A lysine on a short helix, with a histidine beside it, is the landmark of this site on a DUF779 domain-containing protein from an unclassified Campylobacter. Nearby strands and loops add aromatic rings and acidic side chains. The binder is a nanobody, numbered sequentially along its chain rather than by an antibody scheme.

Target: MLKASKNALDLIEKLKALYPNFIIYVSGGCCDGSALMVYDDFKLGENDYKLGEIENIGIFVHIKHYKAYLEGKNLELDATRGRGSEFSLDYELNEHFLLHSELCEI

Starting nanobody: QVQLVESGGGLVQSGDSLRLSCTASGRIGSNYELGWYRQAPGKRRELVADILSNGNLLYADSVKGRFTISRDNTKDTVYLQMNSLKPEDTAVYYCNAYDTRTPRDYWGKGTQVTVSS

Here is the predicted structure of the unmutated complex.
């Protein structure tokens, strides 16, 4: 199941203050340096799987990565200090999301 | 822009083998995952096989042990070896390139595979 840490909830609140609508997208796979991306202009398609919602924010991943890495796992959305991807909206906040699972951390 | 060209489809008998090829044009970096999907009439397009960015191979349960995906990185070509074909494998097979950074799927036009009993 998908839970969120206090750090993740705090970052979501900061982002809500700046962006009226956004999603979180798990880019890439587990254990390969993947990043969780924050987008406000992402168009969801047939291959995008919804992991869940945290504070009305959808968390998505490509269906093949869900099946390969995440299916059947307990998942926790977390956040930490430091810049993630320059293409993610949280870049300028100097914080980024993490996804923890039973087998590896994202 | 990534363009994908599939080849190797056709009409075969149950139990036969086919090998599909897909050549990618444009810039293919290490962040791309190459794979195959299929769509039978009246059904959603489904994953068949994929080479993930970490090198691991992913197969649909329905094809495990019969299909093998491989890649020739020197030619940006991905292959699907399909053995022990069954009528339920009948579908249009699509090559897929997935850019894990953007993220974005790119699709070929598809190649028809028909397996008669």
């Amino acid at each position: 199941m998908l839970k969120a840490s206090k750090n993740a909830l705090d970052l979501i609140e900061k982002l809500k203050a700046l962006y009226p609508n956004f999603i979180i997208y798990v880019s890439g796979g587990c254990c390969d340096g993947s990043a969780l991306m924050v987008y406000d202009d992402f168009k969801l398609g047939e291959n995008d799987y919804k992991l869940g919602e945290i504070e009305n924010i959808g968390i998505f991943v490509h269906i093949k990565h869900y099946k390969a890495y995440l299916e059947g796992k307990n998942l926790e959305l977390d956040a930490t200090r430091g810049r993630g991807s320059e293409f993610s909206l949280d870049y300028e906040l100097n914080e980024h999301f993490l996804l923890h699972s039973e087998l590896c951390e994202i | 822009q990534v363009q994908l060209v599939e080849s190797g489809g056709g009409l075969v008998q149950s139990g036969d083998s086919l090998r599909l090829s897909c050549t990618a044009s444009g810039r293919i970096g290490s962040n791309y995952e190459l794979g195959w999907y299929r769509q039978a009439p009246g059904k959603r397009r489904e994953l068949v096989a994929d080479i993930l960015s970490n090198g691991n191979l992913l197969y649909a349960d329905s094809v495990k042990g019969r299909f093998t995906i491989s890649r020739d990185n020197t030619k940006d070509t991905v292959y699907l070896q399909m053995n022990s074909l069954k009528p339920e494998d009948t579908a249009v097979y699509y090559c897929n390139a997935y850019d894990t950074r953007t993220p974005r799927d790119y699709w070929g036009k598809g190649t028809q595979v028909t397996v008669s009993s």

All structures and outcomes here come from computation, and none from experiment. Each variant is built on the running best, initially the starting nanobody, and compared with it. Mutations are always in the binder.

## Variant 1: positions 33 and 50

Glu33→Arg + Asp50→Glu changes the CDR1 and CDR2 acids that form salt bridges with that lysine, target Lys64. Glu33 also hydrogen-bonds to target His65. The pair is predicted to impair binding severely, and no reliable complex emerges. Arginine probably repels the lysine, though the longer acid at 50 may also fit poorly.

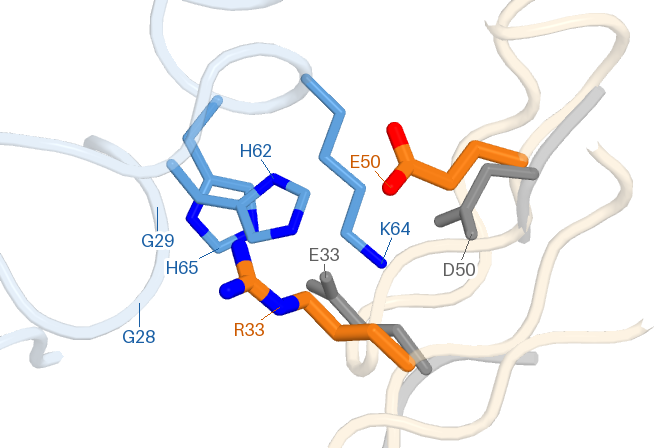
Glu33→Arg + Asp50→Glu, laid onto the earlier pose near target Lys64 and His65, with old side chains gray, new ones orange and target residues blue. Dashes in these pictures mark polar contacts in a single prediction; the text follows the consensus of the predictions, so the two can differ.

## Variant 2: CDR1 and CDR3

In Glu33→Asp + Tyr98→Trp + Pro103→Leu + Asp105→Glu, Glu33 changes along with three CDR3 residues. Tyr98 rests against target His62, Lys64 and His65, Pro103 against target Tyr25, Tyr39 and Phe42, and Asp105 hydrogen-bonds to target His62. Predicted binding is essentially unchanged, so the running best stays.

Asp33 keeps the salt bridge and hydrogen bond, Leu103 meets the same rings, and Trp98 trades target Lys64 for Tyr25. Glu105 only grazes the target, and the binder loses the Arg45 salt bridge and Thr102 backbone hydrogen bond. Preserving each side chain's character may explain the tolerance.

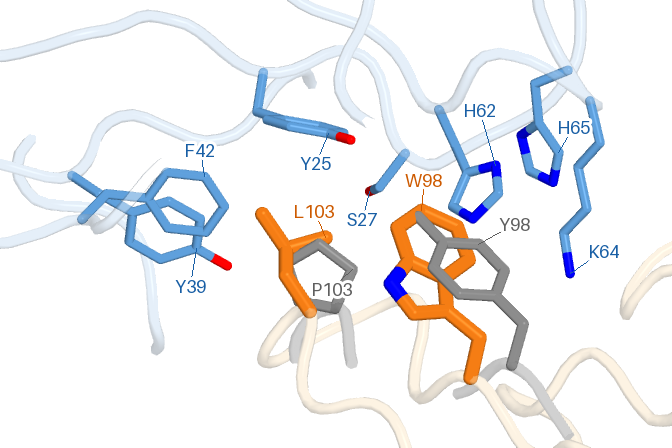
Tyr98→Trp and Pro103→Leu near target Tyr25, Tyr39, Phe42 and His62.

## Variant 3: positions 33, 58, 98 and 105

Glu33→Asp + Leu58→Phe + Tyr98→Trp + Asp105→Glu repeats three of those mutations, keeps Pro103, and changes CDR2's Leu58, which lies against target Lys64. The calculation disfavors it and cannot place the binder with confidence. A rigid ring may crowd the lysine, but the comparison with variant 2 also involves position 103.

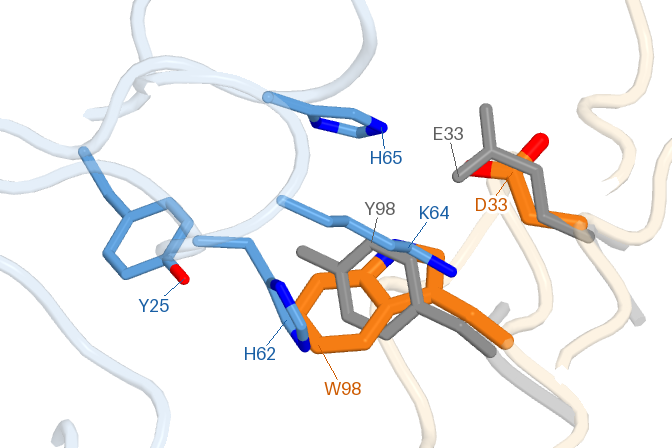
Tyr98→Trp and Glu33→Asp, laid onto the earlier pose by target His62, Lys64 and His65.

## Variant 4: the acids and the CDR3 tip

Glu33→Gln + Asp50→Glu + Thr102→Trp + Pro103→Gln alters the partners of target Lys64, the threonine whose backbone bonds to target Tyr39, and the proline among the target's rings. Binding is predicted to diminish sharply, with no dependable geometry. Neutralizing residue 33 and putting a polar amide against an aromatic patch are both plausible costs.

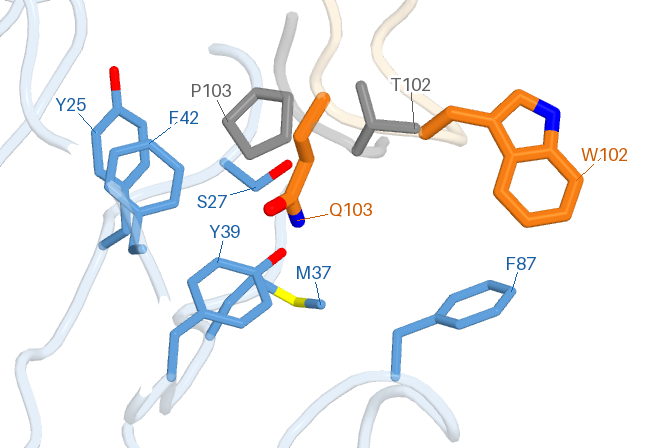
Pro103→Gln and Thr102→Trp, laid onto the earlier pose near target Tyr25, Tyr39, Phe42 and Phe87.

## Variant 5: positions 58 and 101

Leu58→Tyr + Arg101→Lys replaces the leucine against target Lys64 and an arginine that only brushes target Ser27, Met37 and Tyr39. This is predicted to impair binding, and the placement becomes uncertain. Since lysine preserves the charge at 101, suspicion falls on another ring at 58, without proof.

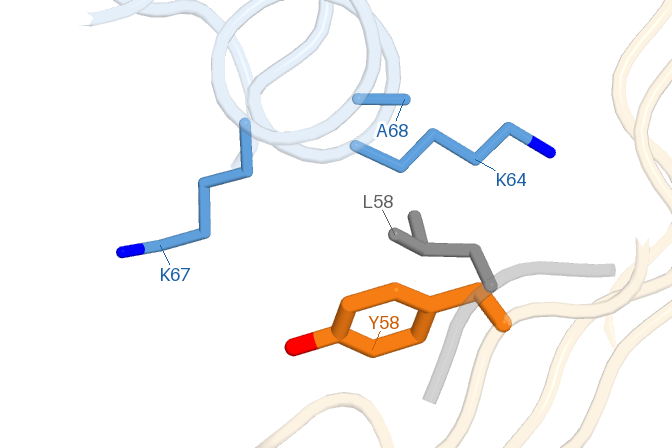
Leu58→Tyr near target Lys64, Lys67 and Ala68.

## Variant 6: positions 33, 98, 100 and 102

Glu33→Ser + Tyr98→Val + Thr100→Ser + Thr102→Pro changes two residues facing the target helix and two threonines whose backbones bond to target Ser27 and Tyr39. The calculation strongly disfavors the set and finds no trustworthy pose. Serine cannot form a salt bridge, valine has little reach, and proline restricts the backbone, so several losses may add up.

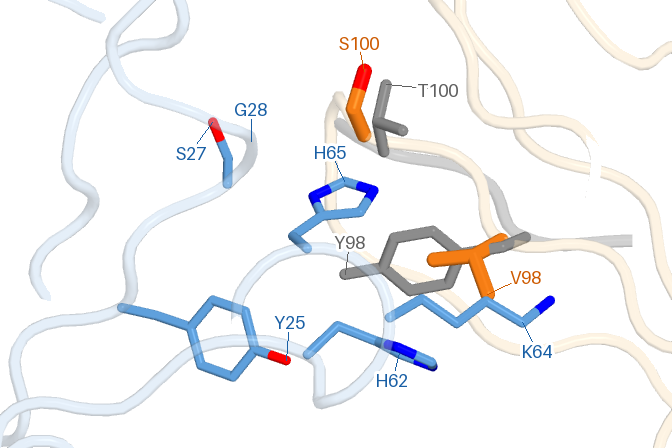
Tyr98→Val and Thr100→Ser near target Ser27, Gly28, His62 and His65.

## Variant 7: positions 33, 98, 104 and 105

Glu33→Asp + Tyr98→Trp + Arg104→Asp + Asp105→Glu revisits the trio shared by variants 2 and 3, adding a charge reversal at Arg104, which has no lasting target contact. It is predicted to impair binding greatly, leaving the complex unresolved. Contacts do not explain this, though adjacent acids might disturb the shape of CDR3.

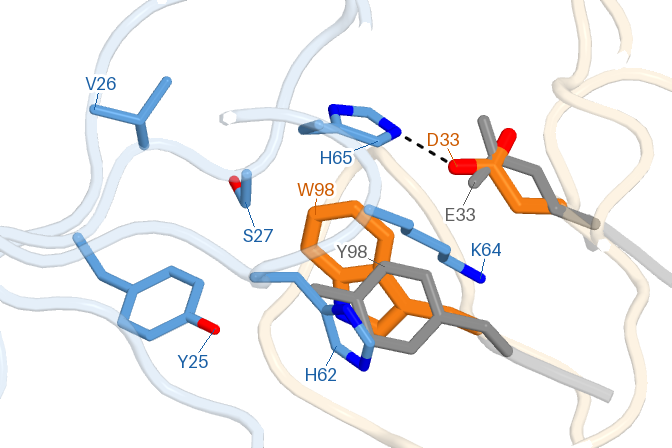
Tyr98→Trp and Glu33→Asp near target Tyr25, His62, Lys64 and His65.

## Variant 8: the CDR2 leucines

Leu52→Gly + Leu58→Val shortens the side chains resting on target Tyr69 and Lys64, respectively. The result is heavily disfavored by the calculation, with no credible docking. Both mutations remove nonpolar surface from the helix, and glycine may also loosen the loop.

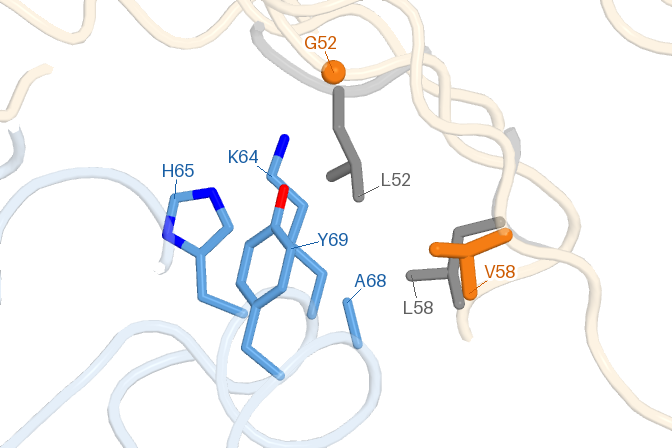
Leu52→Gly + Leu58→Val, laid onto the earlier pose beside target Lys64, Ala68 and Tyr69.

## Variant 9: positions 33, 53, 58 and 98

Glu33→Phe + Ser53→Gly + Leu58→Glu + Tyr98→Arg changes three neighbors of target Lys64, plus Ser53, which makes no persistent contact. Together they are predicted to diminish binding drastically, and the pose is undetermined. Phenylalanine can supply neither the charge nor the hydrogen bond of Glu33, and a new acid at 58 apparently cannot compensate.

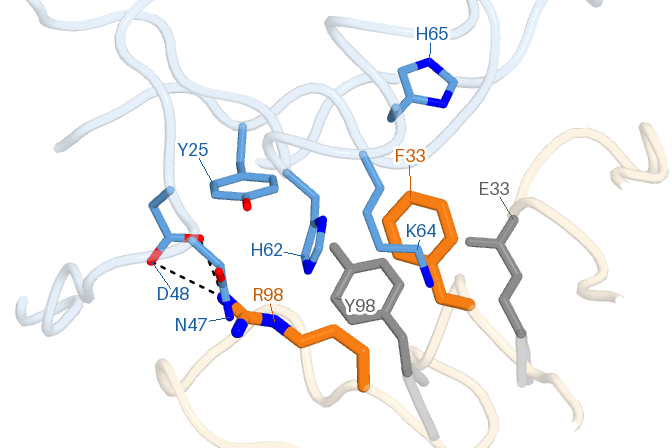
Tyr98→Arg and Glu33→Phe near target Tyr25, His62, Lys64 and His65.

## Variant 10: positions 33 and 101

Glu33→Lys + Arg101→Asp reverses two charges, one paired with target Lys64 and one at the interface's edge. The calculation weighs heavily against it and settles on no convincing complex. As in variant 1, a positive residue facing the lysine is the likely problem, although Asp101 may contribute.

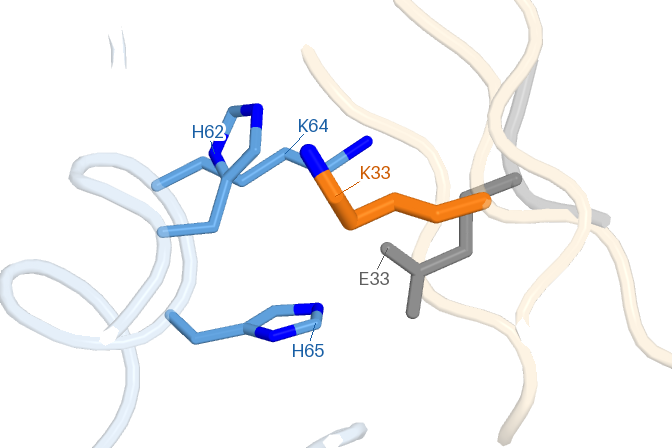
Glu33→Lys, laid onto the earlier pose beside target His62, Lys64 and His65.

## Variant 11: positions 58 and 101

Leu58→Asp + Arg101→Gly swaps the leucine on target Lys64 for an acid and removes the lightly engaged arginine side chain. Binding is predicted to diminish, and the arrangement is unclear. Position 58 may need to cover the lysine's hydrocarbon stem rather than attract its charge, while glycine could make CDR3 floppier.

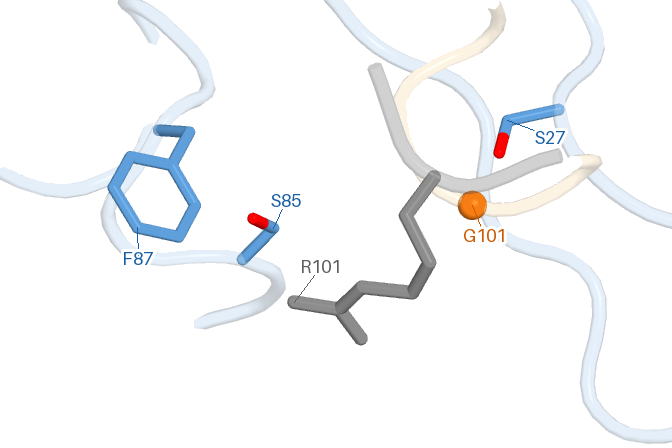
Arg101→Gly near target Ser27, Ser85 and Phe87.

## Variant 12: CDR2 and CDR3

Asp50→Asn + Leu58→Phe + Arg101→Lys + Pro103→Gln changes two partners of target Lys64, the peripheral arginine, and the proline against the aromatic patch. This combination is predicted to impair binding markedly and yields no reliable model. Asparagine cannot keep the salt bridge, but the other three mutations have all appeared in disfavored variants, so blame cannot be assigned.

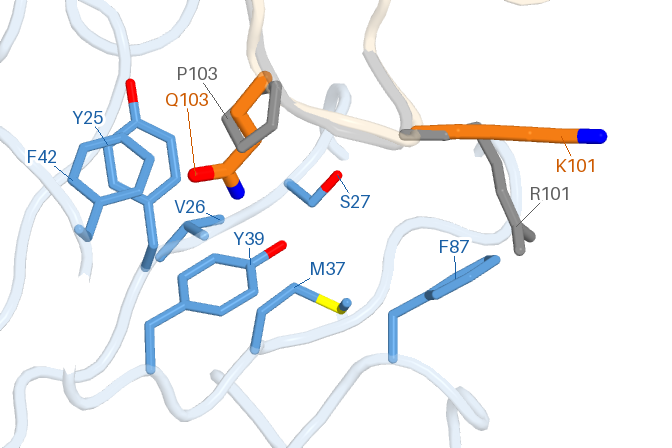
Pro103→Gln and Arg101→Lys, laid onto the earlier pose near target Tyr25, Ser27, Tyr39 and Phe42.

## Variant 13: positions 98 and 102

Tyr98→Arg + Thr102→His replaces the ring against target His62, Lys64 and His65, and the threonine bonded through its backbone to target Tyr39. The pair is predicted to boost binding greatly, and both mutations enter the running best.

Arg98 hydrogen-bonds to target Tyr25 and still lies against His62. His102 hydrogen-bonds to target Tyr39 and nestles against it and Phe87. In the framework, binder Tyr37 takes over from Asp105 in bonding to target His62. Binder Arg44 now touches target Glu46, while Arg45 exchanges its salt bridge there for a backbone hydrogen bond.

A long donor and a polar ring seem well suited to aromatic residues bearing hydroxyls, though neither mutation is isolated. Arg98 also appears in variant 9, whose outcome therefore probably reflects the accompanying mutations.

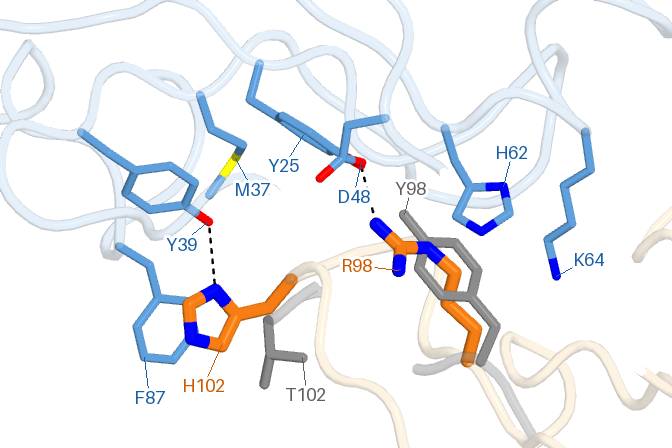
Tyr98→Arg + Thr102→His near target Tyr25, Tyr39, His62 and Phe87.

## Variant 14: along CDR2

Ser53→Leu + Asn54→Asp + Asn56→Ile + Leu58→Ile reworks CDR2. Ser53 now skims target Asp32 and Tyr69, Asn54 hydrogen-bonds to Tyr69, Asn56 has no stable contact, and Leu58 rests on target Lys64. The set is predicted to improve binding, and all four mutations are carried forward.

Leu53 lies against target Asp32, and Asp54 keeps the bond to Tyr69 while also pressing against it. Ile56 covers target Ala68 and Tyr69, and Ile58 spans target Lys64 and Ala68. Elsewhere, binder Arg44 gains a salt bridge to target Glu46, while Arg45 loses its bond there. Broader nonpolar coverage of the helix is the likely benefit.

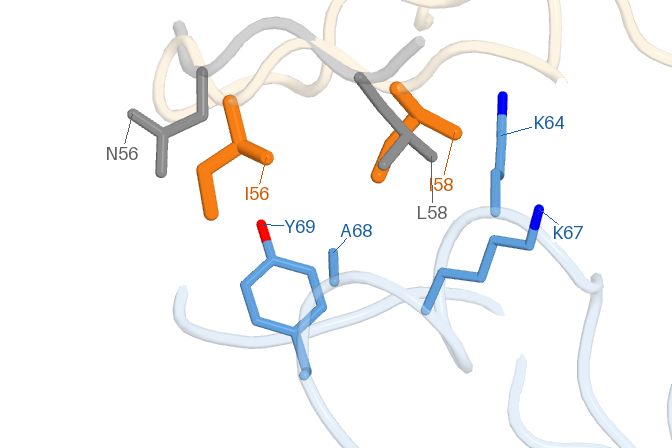
Leu58→Ile and Asn56→Ile beside target Lys64, Ala68 and Tyr69.

## Variant 15: positions 53, 59, 99 and 100

In Leu53→Gln + Tyr59→Trp + Asp99→Ser + Thr100→Ile, Leu53 starts against target Asp32, while Tyr59 and Asp99 just graze target Lys67 and Ser27, respectively. Thr100 bonds to the backbone of target Asp32 and, through its own backbone, to Ser27. The calculation disfavors this variant.

Gln53 gains a hydrogen bond to the Asp32 backbone, but Ile100 and binder Asn31 lose theirs. Ile100 keeps the Ser27 bond and touches target Gly28 and Gly33. Trp59 and Ser99 contribute little contact, and the Arg44 salt bridge disappears. Losing the threonine hydroxyl may weaken the hold on this loop.

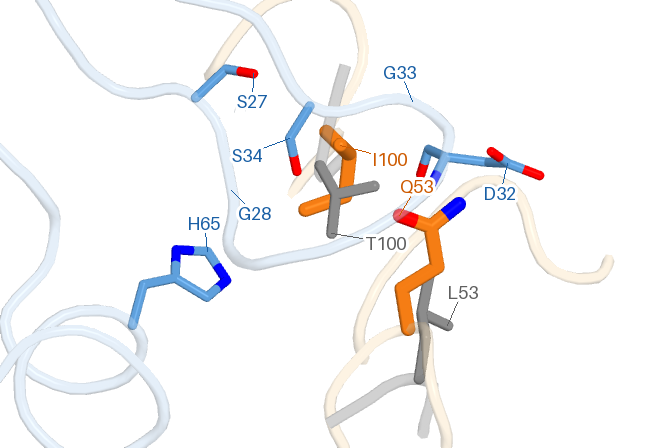
Thr100→Ile and Leu53→Gln near target Ser27, Gly28, Asp32 and Gly33.

## Variant 16: positions 50 and 100

Asp50→Glu + Thr100→His enlarges an acid paired with target Lys64 and the threonine holding target Ser27 and Asp32. Predicted binding is badly impaired, with no well-defined complex. The charge at 50 survives, so fit is the likelier issue at either position.

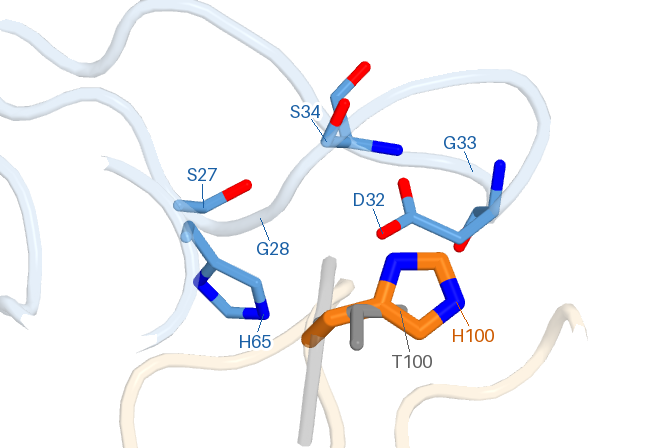
Thr100→His, laid onto the earlier pose by target Ser27, Gly28 and Asp32.

## Variant 17: positions 33 and 99

Glu33→Leu + Asp99→Ser removes two acids. Glu33 still engages target Lys64 and His65, though it sits near the like charge of target Asp32, and Asp99 hardly reaches target Ser27. The pair is predicted to diminish binding steeply, and no secure placement results. Any relief from repulsion seems outweighed by losing the polar partner of the lysine and histidine.

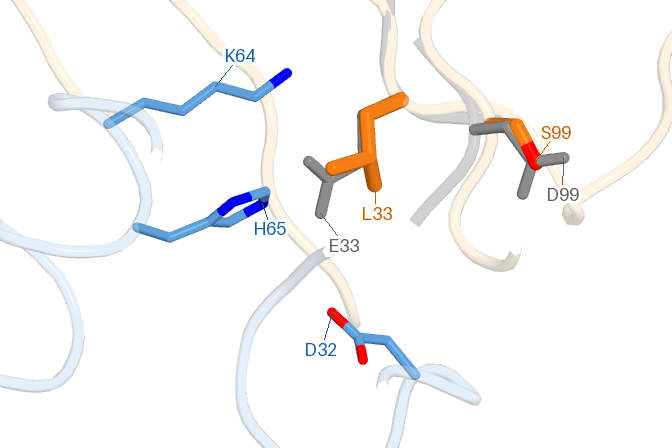
Glu33→Leu + Asp99→Ser, laid onto the earlier pose near target Asp32, Lys64 and His65.

## Variant 18: all three CDRs

Glu33→His + Asp54→Tyr + Ile56→Val + Thr100→Asn changes the acid at target Lys64, two residues against target Tyr69, and the threonine at target Asp32. The calculation strongly disfavors it and leaves the orientation in doubt. Histidine cannot replace a negative charge, and the other mutations may disturb the helix and loop contacts.

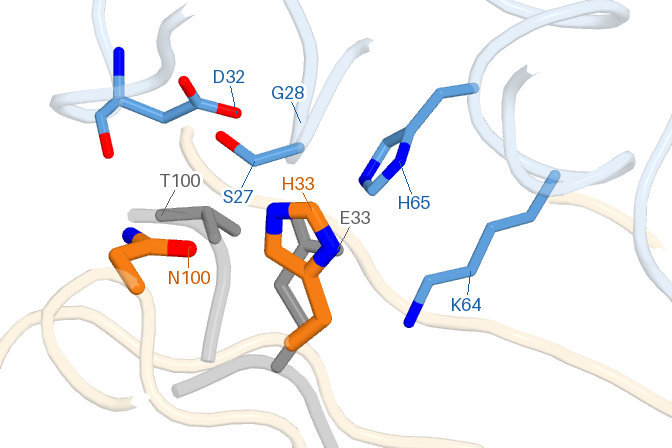
Thr100→Asn and Glu33→His, laid onto the earlier pose near target Ser27, Asp32, Lys64 and His65.

## The resulting design

The best design overall is variant 14, carrying Ser53→Leu + Asn54→Asp + Asn56→Ile + Leu58→Ile + Tyr98→Arg + Thr102→His. Its interface is confidently modelled, and it is predicted to bind far better than the starting nanobody.

Final nanobody: QVQLVESGGGLVQSGDSLRLSCTASGRIGSNYELGWYRQAPGKRRELVADILLDGILIYADSVKGRFTISRDNTKDTVYLQMNSLKPEDTAVYYCNARDTRHPRDYWGKGTQVTVSS

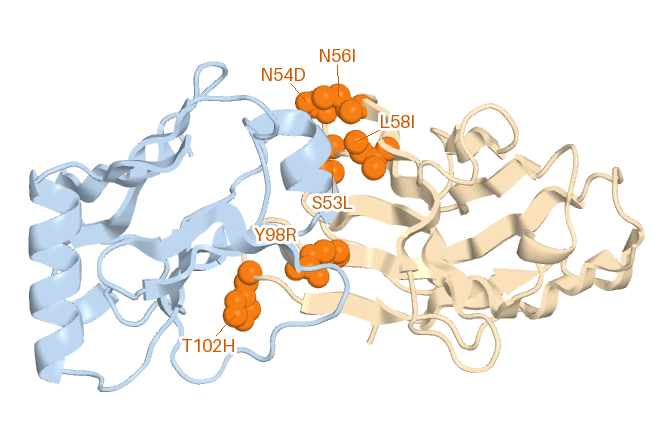
The whole final complex, with the target pale blue, the binder pale orange and the side chains that differ from the start as orange spheres.

Because mutations always come in groups, the lessons rest on recurring patterns. Above all, the predictions favor acids facing target Lys64: glutamate at binder position 33, with aspartate tolerated in one combination, and aspartate at 50. Along the same helix they favor aliphatic side chains, Leu52, Ile56 and Ile58, with Asp54 bonding to target Tyr69.

At the target's aromatic patch and His62, they favor binder Arg98 and His102, which combine hydrogen bonding with close contact, and a nonpolar residue such as Pro103. The loop around target Asp32 appears to suit small, hydroxyl-bearing Thr100, with Leu53 alongside. Framework Tyr37 and Arg44 complete the modelled interface at target His62 and Glu46.

The predictions argue against neutral or positive residues at 33, glutamate or asparagine at 50, rings or acids at 58, trimming the CDR2 leucines together, and giving up the threonine at 100.